Scientist: This site poses a mixed chemical problem: nonpolar strand residues lie right beside arginines and glutamates. A binder has to cover the greasy surface and still give the charges suitable company. The target is a FeoA family protein from Nitrobacteraceae, and the sequence may be only one domain of it.

Target sequence: MTQIPHHNGHSHHQPILLGNARRGYRGVVQAIDPQRGTSSLQPVELESRLIELGFVEGAKVEVLHEGIIGRDPIAVRVDNITIAVRRREAMAVVLM

The binder is a 63-residue helical miniprotein.

Starting design: GFTEDEREIAEYLAILYKANEGKDREEIEKQPSFRYAIKDAKERGYSKEEAKELAKRYMEEIQ

Modelled complex:
């Protein structure tokens, strides 16, 4: 079993992806899986960008704001830094 | 209105500014997410100053 159980209920095998998270969600980064993201960047470049934004294993995240159209992009606090990210790219960020 | 490219540039910068409300703009502009937004805008043919103006217009229109 490689997934961490979700606190809101029974243990689950389903990943929680930052790209699906709504305002107010709090989580911890488990991993980056760039194949889950959609971007003009190649997967390795998308992963590198997300790492530079602070999305590393164990980082605490909180979704603070959502854009008006399509609730996108999102503003996310990653540990102590507030950044912006598109939901399609944030699908690459797996939370525990 | 905004073209698709203009809206995408403006939306990203607008939410970044909103999320960092109260911080010095120079501090915000040093962040990796701002630098990536500007890099992406330049690849679409927009200068840094044009991207910032798009964000300003967008924020004024959605008030």
């Amino acid at each position: 079993m490689t997934q961490i159980p979700h606190h809101n209920g029974h243990s689950h095998h389903q990943p929680i992806l930052l790209g699906n998270a709504r305002r107010g969600y709090r989580g911890v980064v488990q991993a980056i899986d760039p194949q889950r993201g959609t971007s003009s960047l190649q997967p390795v470049e998308l992963e590198s960008r997300l790492i530079e934004l602070g999305f590393v294993e164990g980082a605490k995240v909180e979704v603070l704001h959502e854009g008006i159209i399509g609730r996108d992009p999102i503003a996310v606090r990653v540990d102590n830094i507030t950044i912006a990210v598109r939901r399609r790219e944030a699908m690459a960020v797996v939370l525990m | 209105g905004f073209t698709e490219d203009e809206r995408e540039i403006a939306e990203y910068l607008a939410i970044l500014y909103k999320a960092n409300e109260g911080k010095d703009r120079e501090e915000i502009e040093k962040q990796p997410s701002f630098r990536y937004a500007i890099k992406d805008a330049k690849e679409r043919g927009y200068s840094k100053e044009e991207a910032k103006e798009l964000a300003k217009r967008y924020m004024e229109e959605i008030q």

Colleague: Bear in mind that the structures and the changes in binding are all computed; nothing here has been measured. Each candidate is compared with the best design so far.

Scientist: Begin with binder helix 1. Glu8 pairs with target Arg88 and its backbone hydrogen-bonds to Arg86, while Tyr12 packs on Ala84 and hydrogen-bonds to that residue's backbone. With respect to the target, is the Glu8Arg/Tyr12Arg variant predicted to be an improvement on the running best?

Colleague: No, a large step backward is predicted, so the starting design stays. The model finds no reliable placement for either arginine. A likely reason is charge: Arg8 would bring a positive group towards the target's own Arg86 and Arg88. The two mutations can't be separated.

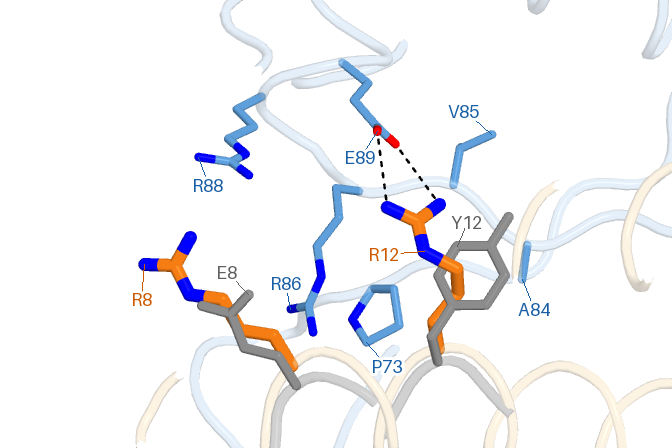
Close-up of binder mutations Tyr12Arg and Glu8Arg near target Ala84, Arg86 and Arg88, with old side chains gray, new ones orange and the target's residues blue. Here and below, any dashes link polar atoms that lie close in one sampled model; the description keeps to bonds found in a majority of the models.

Scientist: Leu16, also in helix 1, packs on target Ile83 and Ala84. Would Leu16Ile disrupt binding to the target?

Colleague: No, predicted binding looks undisturbed, but with no gain the starting design is kept. Ile16 still packs on Ala84 but loses Ile83, and Tyr12 picks up Arg86. Both side chains are nonpolar and alike in size, which probably explains the small effect.

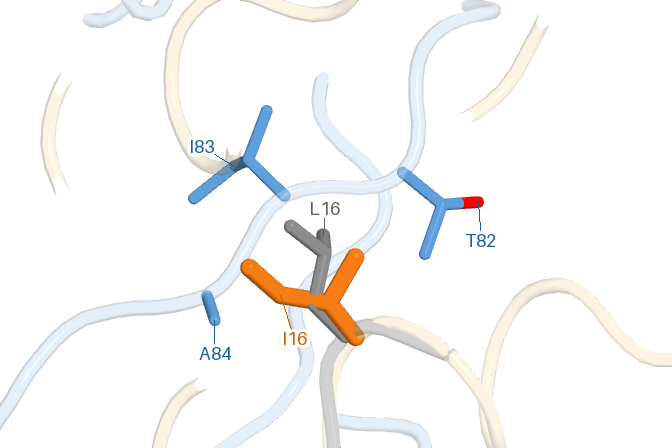
Close-up of binder mutation Leu16Ile beside target Thr82, Ile83 and Ala84.

Scientist: Over to helix 3, where Tyr36 packs on target Arg49, Glu52 and Leu53 and hydrogen-bonds to Glu52. Thinking about Tyr36Leu for the binder. Worth it?

Colleague: Probably not; binding is predicted to fall, and the starting design remains the best. Leu36 keeps Arg49 and Leu53 but loses both contacts with Glu52. Salt bridges from Glu8 to Arg88 and from Arg35 to Glu52 disappear too. Leucine has no aromatic ring, so it probably covers this patch less well.

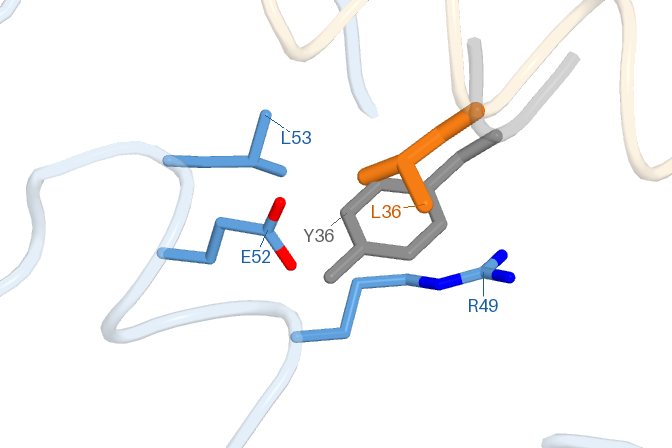
Close-up of binder mutation Tyr36Leu against target Arg49, Glu52 and Leu53.

Scientist: Near the end of helix 1, Asn20 only grazes target Thr82. Is binding to the target diminished in the Asn20Asp variant?

Colleague: Yes, diminished, by prediction, and the mutation is dropped. Locally that is puzzling, since Asp20 packs on Thr82 and hydrogen-bonds to it. The same two salt bridges, Glu8 to Arg88 and Arg35 to Glu52, are missing again, which may account for the loss.

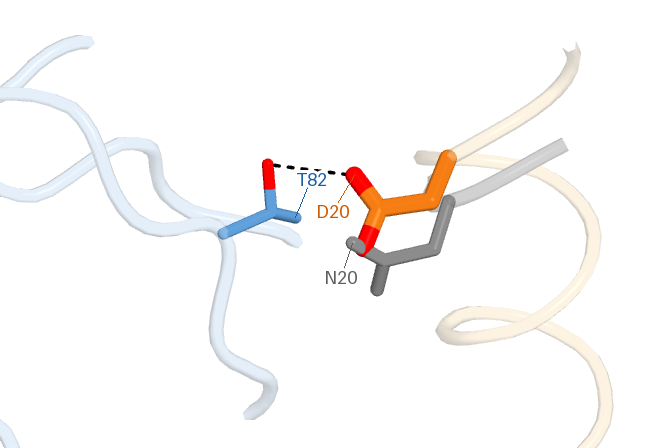
Close-up of binder mutation Asn20Asp at target Thr82.

Scientist: Ile15 in helix 1 packs on target His65, Glu66, Pro73, Ile74 and Ala75. With respect to the target, is Ile15Met predicted to be an improvement on the best design so far?

Colleague: Yes, a predicted improvement, and it is carried forward. Met15 gives up Ile74 but reaches Ala84, keeping the other four contacts. Its longer, unbranched nonpolar chain probably suits this surface.

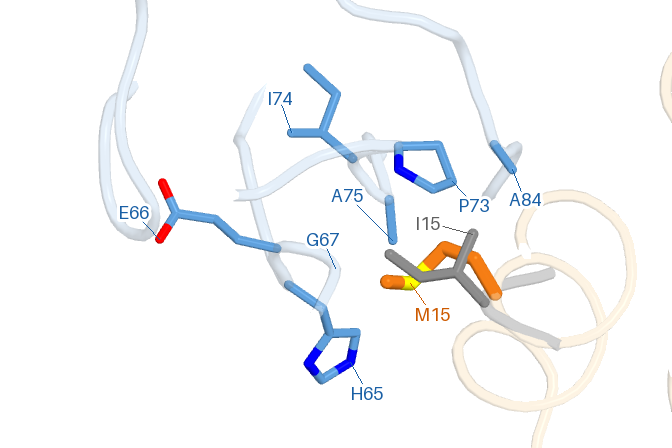
Close-up of binder mutation Ile15Met among target His65, Glu66, Pro73, Ile74, Ala75 and Ala84.

Scientist: With Met15 in place, Asn20's side chain hydrogen-bonds to the backbone of target Thr82. Would Asn20Tyr disrupt binding?

Colleague: Yes, badly, according to the prediction, so Asn20 stays. Tyr20 keeps that hydrogen bond and adds packing on Thr82, yet Leu16 loses Ile83. Tyrosine's bulk may disturb the neighbouring fit, though the contacts alone don't explain so large a fall.

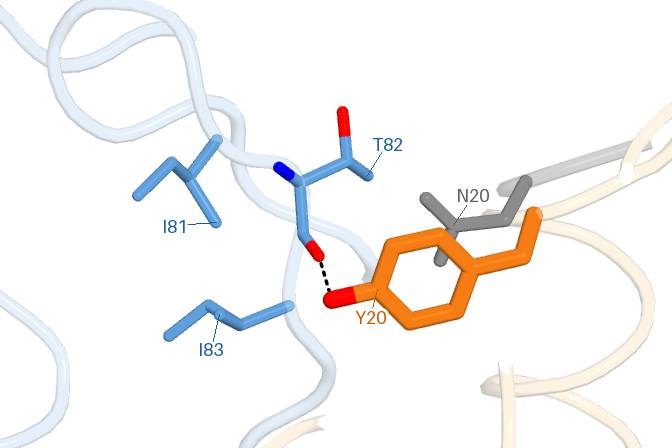
Close-up of binder mutation Asn20Tyr near target Ile81, Thr82 and Ile83.

Scientist: Met15 now covers target His65, Glu66, Pro73, Ala75 and Ala84, and Ile62 in helix 4 packs on Ile68. Thinking about Met15Trp/Ile62Ser. Worth it?

Colleague: Probably not; a large loss of binding is predicted, and the best design so far is unchanged. Neither new residue has a dependable modelled position. Tryptophan may be too bulky for position 15, and serine gives up nonpolar surface at 62, but the pair doesn't show which matters more.

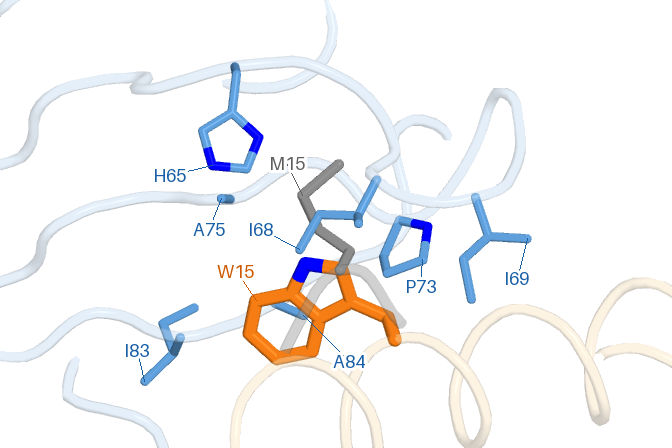
Close-up of binder mutation Met15Trp near target His65, Ile68, Pro73, Ala75 and Ala84.

Scientist: Lys18 in helix 1 packs on target His65, while Arg44 in helix 3 lies near Arg88, a like charge. Is binding diminished in the Lys18Glu/Arg44Ile variant?

Colleague: No, it is predicted to be undiminished, though not improved, so neither mutation is kept. Glu18 and Ile44 make no steady contact with the target, while Asn20 gains packing on Thr82. Losing the His65 contact may be offset by removing the like charge near Arg88.

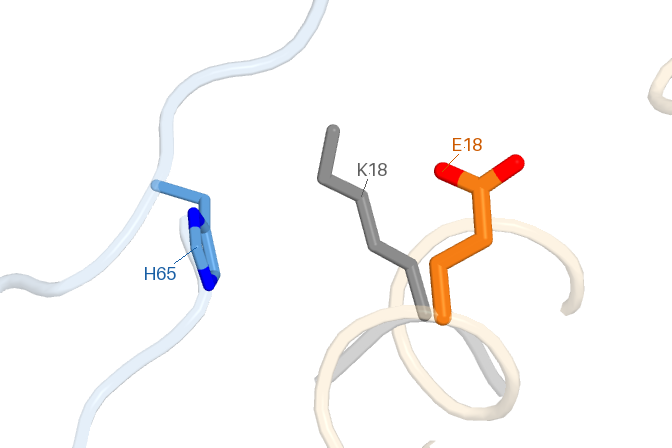
Close-up of binder mutation Lys18Glu beside target His65.

Scientist: Pro32 in helix 3 packs on target Glu52. With respect to the target, is Pro32Ala predicted to be an improvement on the running best?

Colleague: No, a large step backward is predicted, and Pro32 stays. The model can't place the variant reliably, so there are no new contacts to read. Alanine is smaller and lacks proline's rigid ring; losing either feature could matter.

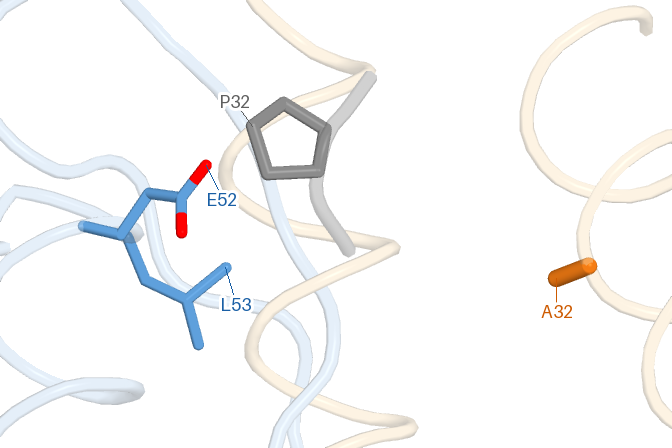
Close-up of binder mutation Pro32Ala, laid onto the earlier design's pose, with target Glu52 and Leu53.

Scientist: Further along helix 3, Asp40 forms a salt bridge with target Arg49. Tyr58 in helix 4 lies at the edge of Ile68. Would Asp40His/Tyr58Phe disrupt binding?

Colleague: Yes, severely, by prediction, so the best design so far stands. Neither His40 nor Phe58 holds a steady contact with the target. Losing the negative charge that pairs with Arg49 is a plausible cause, but the paired change leaves Phe58's part open.

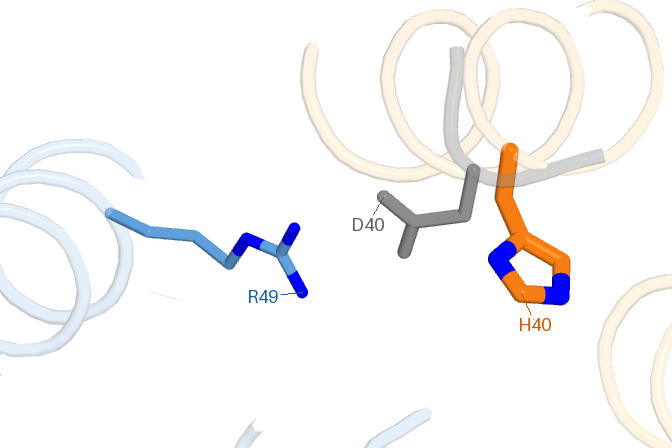
Close-up of binder mutation Asp40His at target Arg49.

Scientist: Glu11 in helix 1 has a salt bridge with target Arg86. Tyr36 still packs on Arg49, Glu52 and Leu53 and hydrogen-bonds to Glu52. Thinking about Glu11Asn/Tyr36Phe. Worth it?

Colleague: Probably, yes. A gain in binding is predicted, and both mutations are carried forward. Asn11 packs on Pro73 and hydrogen-bonds to Arg86; Phe36 keeps all three packing contacts without the hydrogen bond. Keeping the aromatic ring probably helps position 36 tolerate that loss, but the gain can't be assigned to either mutation.

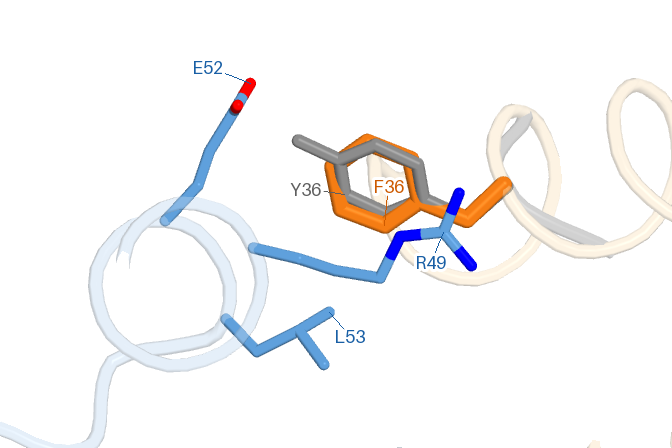
Close-up of binder mutation Tyr36Phe against target Arg49, Glu52 and Leu53.

Scientist: Tyr12 packs on target Ala84 and Arg86 and hydrogen-bonds to Ala84's backbone. Gln31, in a loop, only skims Thr82 and Ile83. Is binding diminished in the Tyr12Ile/Gln31Met variant?

Colleague: No; it is predicted to be enhanced, and this becomes the best design so far. Ile12 packs on Pro73, Ala84, Val85 and Arg86, while Met31 touches Ile81 and Thr82 only lightly. The broader nonpolar contact at 12 may help, even as Arg35 loses its salt bridge with Glu52. The two mutations remain unseparated.

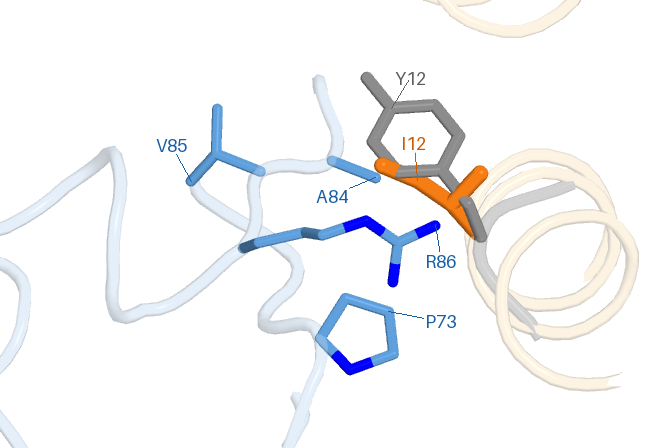
Close-up of binder mutation Tyr12Ile over target Pro73, Ala84, Val85 and Arg86.

Scientist: Asn11 packs on target Pro73 and hydrogen-bonds to Arg86. Ser33 in helix 3 packs on Ile83, and its side chain hydrogen-bonds to Ala84's backbone. With respect to the target, is Asn11Ser/Ser33Asn predicted to be an improvement?

Colleague: No, roughly equal by prediction, so it isn't adopted. Ser11 keeps both contacts, and Asn33 keeps its own while adding Leu53. Both swaps exchange one small polar residue for another, which probably explains the even result.

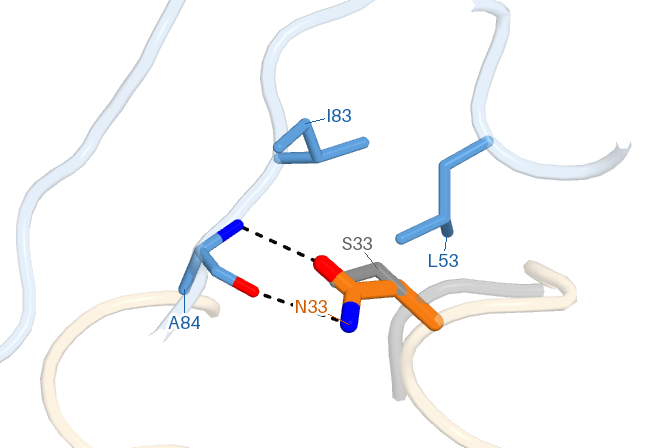
Close-up of binder mutation Ser33Asn near target Leu53, Ile83 and Ala84.

Scientist: Ser33 has those same contacts with Ile83 and Ala84, and Phe36 packs on target Arg49, Glu52 and Leu53. Would Ser33Gly/Phe36Gln disrupt binding?

Colleague: Yes, a large disruption is predicted, and both original residues stay. Gly33 loses the hydrogen bond and barely reaches Leu53 and Ile83; Gln36 packs only on Arg49. Replacing an aromatic ring with a polar chain probably hurts, but glycine may contribute as well.

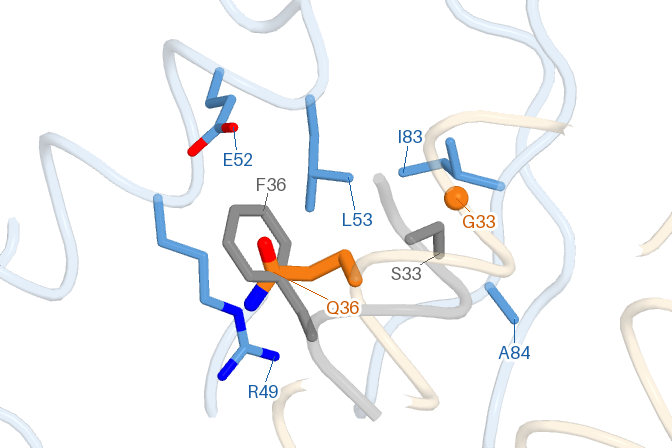
Close-up of binder mutations Phe36Gln and Ser33Gly near target Arg49, Glu52, Leu53, Ile83 and Ala84.

Scientist: Met15 spans target His65, Glu66, Pro73, Ala75 and Ala84, and Phe36 covers Arg49, Glu52 and Leu53. Thinking about Met15His/Phe36Asn. Worth it?

Colleague: Probably not; binding is predicted to fall sharply, so neither is kept. No trustworthy position emerges for either new side chain. Both mutations put polar groups where nonpolar ones were packing, a likely cause, though their shares are unknown.

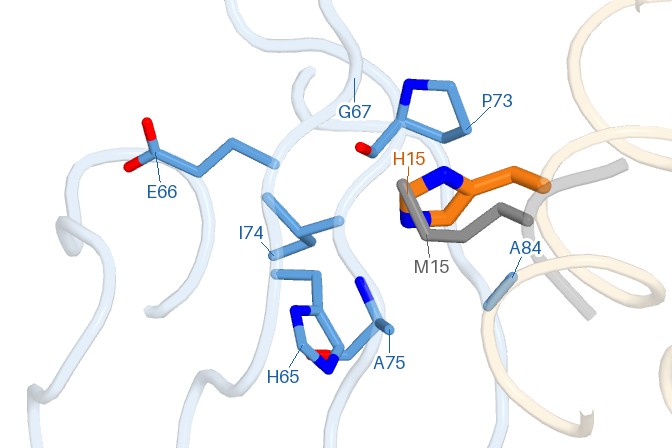
Close-up of binder mutation Met15His among target His65, Glu66, Pro73, Ala75 and Ala84.

Scientist: Consider the same Met15 contacts, plus Gln63 at the binder's C-terminal end, which just meets target Ile68. Is binding diminished in the Met15Ile/Gln63Glu variant?

Colleague: No, it is predicted to be undiminished, but there is no gain and Met15 stays. Ile15 recovers Ile74 and loses Ala84; Glu63 packs on Ile68. Isoleucine is also nonpolar, so it probably fills much the same role. Any advantage of methionine is less certain here, since Glu63 changes alongside it.

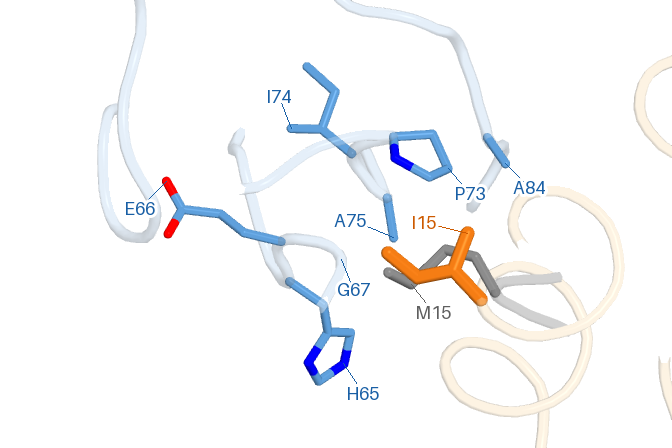
Close-up of binder mutation Met15Ile among target His65, Glu66, Pro73, Ile74, Ala75 and Ala84.

Scientist: Ile9 in helix 1 lightly touches target Arg86. Asp40 pairs with Arg49 but sits near Glu89, a like charge. With respect to the target, is Ile9Val/Asp40Tyr predicted to be an improvement?

Colleague: No, a large step backward is predicted, and the best design so far remains. The modelled placement is unreliable for both residues. Tyrosine can't replace aspartate's negative charge beside Arg49, a likely problem, but Val9's effect is not isolated.

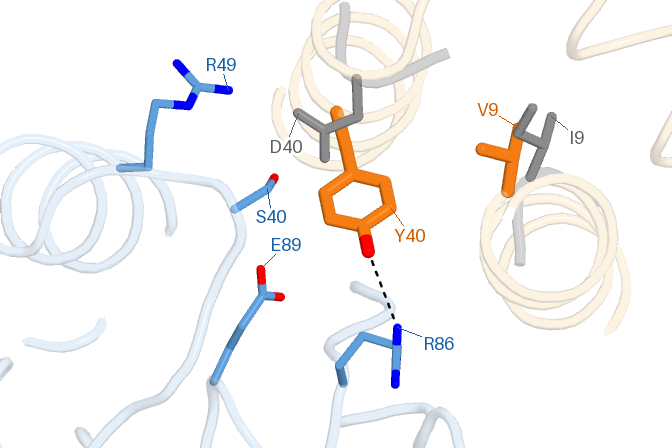
Close-up of binder mutations Asp40Tyr and Ile9Val near target Arg49, Arg86 and Glu89.

Scientist: Ser33 packs on target Ile83 and hydrogen-bonds to Ala84's backbone, while Lys39 in helix 3 hardly meets Arg49. Would Ser33Asn/Lys39Glu disrupt binding?

Colleague: No, predicted binding looks undisturbed, and the best design so far is retained. Asn33 again adds Leu53, and Glu39 forms a salt bridge with Arg49. However, Leu16 loses its packing on Ile83 and Ala84, which may cancel the benefit.

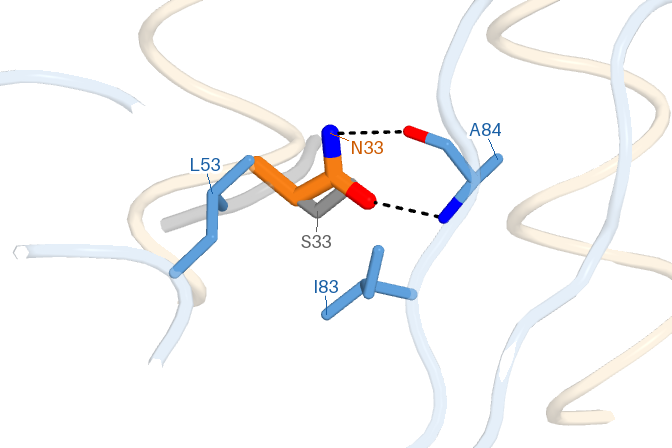
Close-up of binder mutation Ser33Asn near target Leu53, Ile83 and Ala84.

Scientist: Asn11 packs on target Pro73 and hydrogen-bonds to Arg86; Ile12 packs on Pro73, Ala84, Val85 and Arg86. Thinking about Asn11Glu/Ile12Gln. Worth it?

Colleague: Not for binding; no real change is predicted, so the mutations aren't adopted. Glu11 packs on Pro73 and forms a salt bridge with Arg86. Gln12 keeps only Ala84, adding a hydrogen bond to its backbone. The new polar contacts may make up for the lost packing.

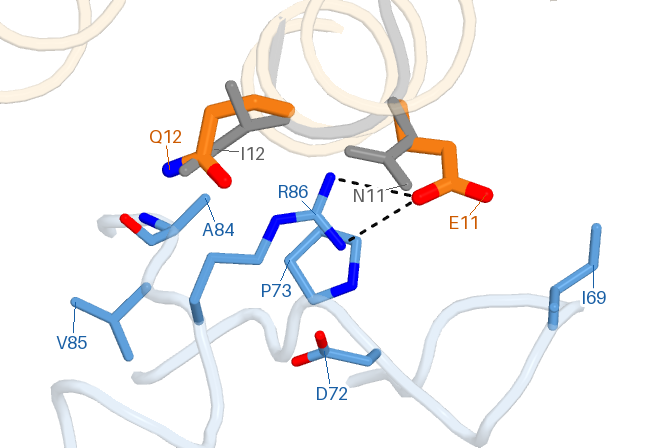
Close-up of binder mutations Ile12Gln and Asn11Glu near target Pro73, Ala84, Val85 and Arg86.

Scientist: Which candidate is the overall best, and what does it carry?

Colleague: The one that introduced Tyr12Ile/Gln31Met. It also carries Ile15Met and Glu11Asn/Tyr36Phe, and it is predicted to bind far better than the starting design.

Final design: GFTEDEREIANILAMLYKANEGKDREEIEKMPSFRFAIKDAKERGYSKEEAKELAKRYMEEIQ

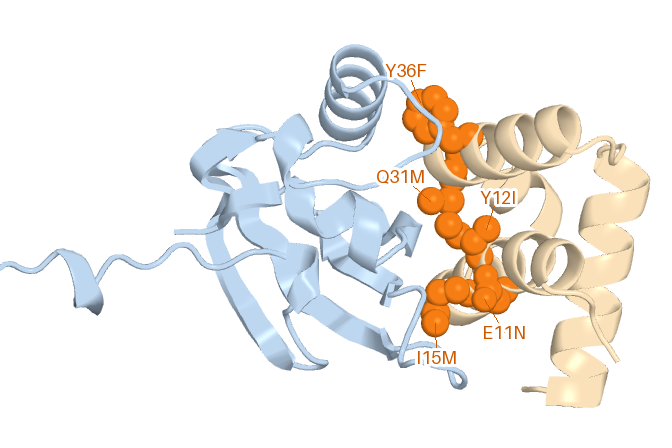
The whole final complex, with the target pale blue, the binder pale orange and the side chains that differ from the start shown as orange spheres.

Scientist: So what does this target want from a binder?

Colleague: The predictions favor a nonpolar helix 1 face. Position 15 suits methionine or isoleucine, against His65, Glu66, Pro73 and Ala75; tryptophan and histidine appear in sharply weaker candidates, though never alone. Leucine or isoleucine serves at 16. Position 12 accepts isoleucine, and glutamine holds level alongside Asn11Glu, so it isn't strictly nonpolar.

For the charges, position 11 wants a partner for Arg86: asparagine, serine and glutamate all make one. Keep Glu8 near Arg86 and Arg88, and Asp40 near Arg49; their replacements come with large predicted losses, but always in pairs. Asn20 is best left alone at Thr82, since aspartate and tyrosine each do worse by themselves.

On helix 3, position 36 favors an aromatic ring over Arg49, Glu52 and Leu53. Leucine alone is worse, and glutamine and asparagine feature in much weaker pairs. Keep Pro32, and keep serine or asparagine at 33; glycine is a risk, though it was tried only alongside Phe36Gln. Above all, avoid judging a mutation by its own contacts: Asn20Tyr gains packing and is still predicted to bind far worse.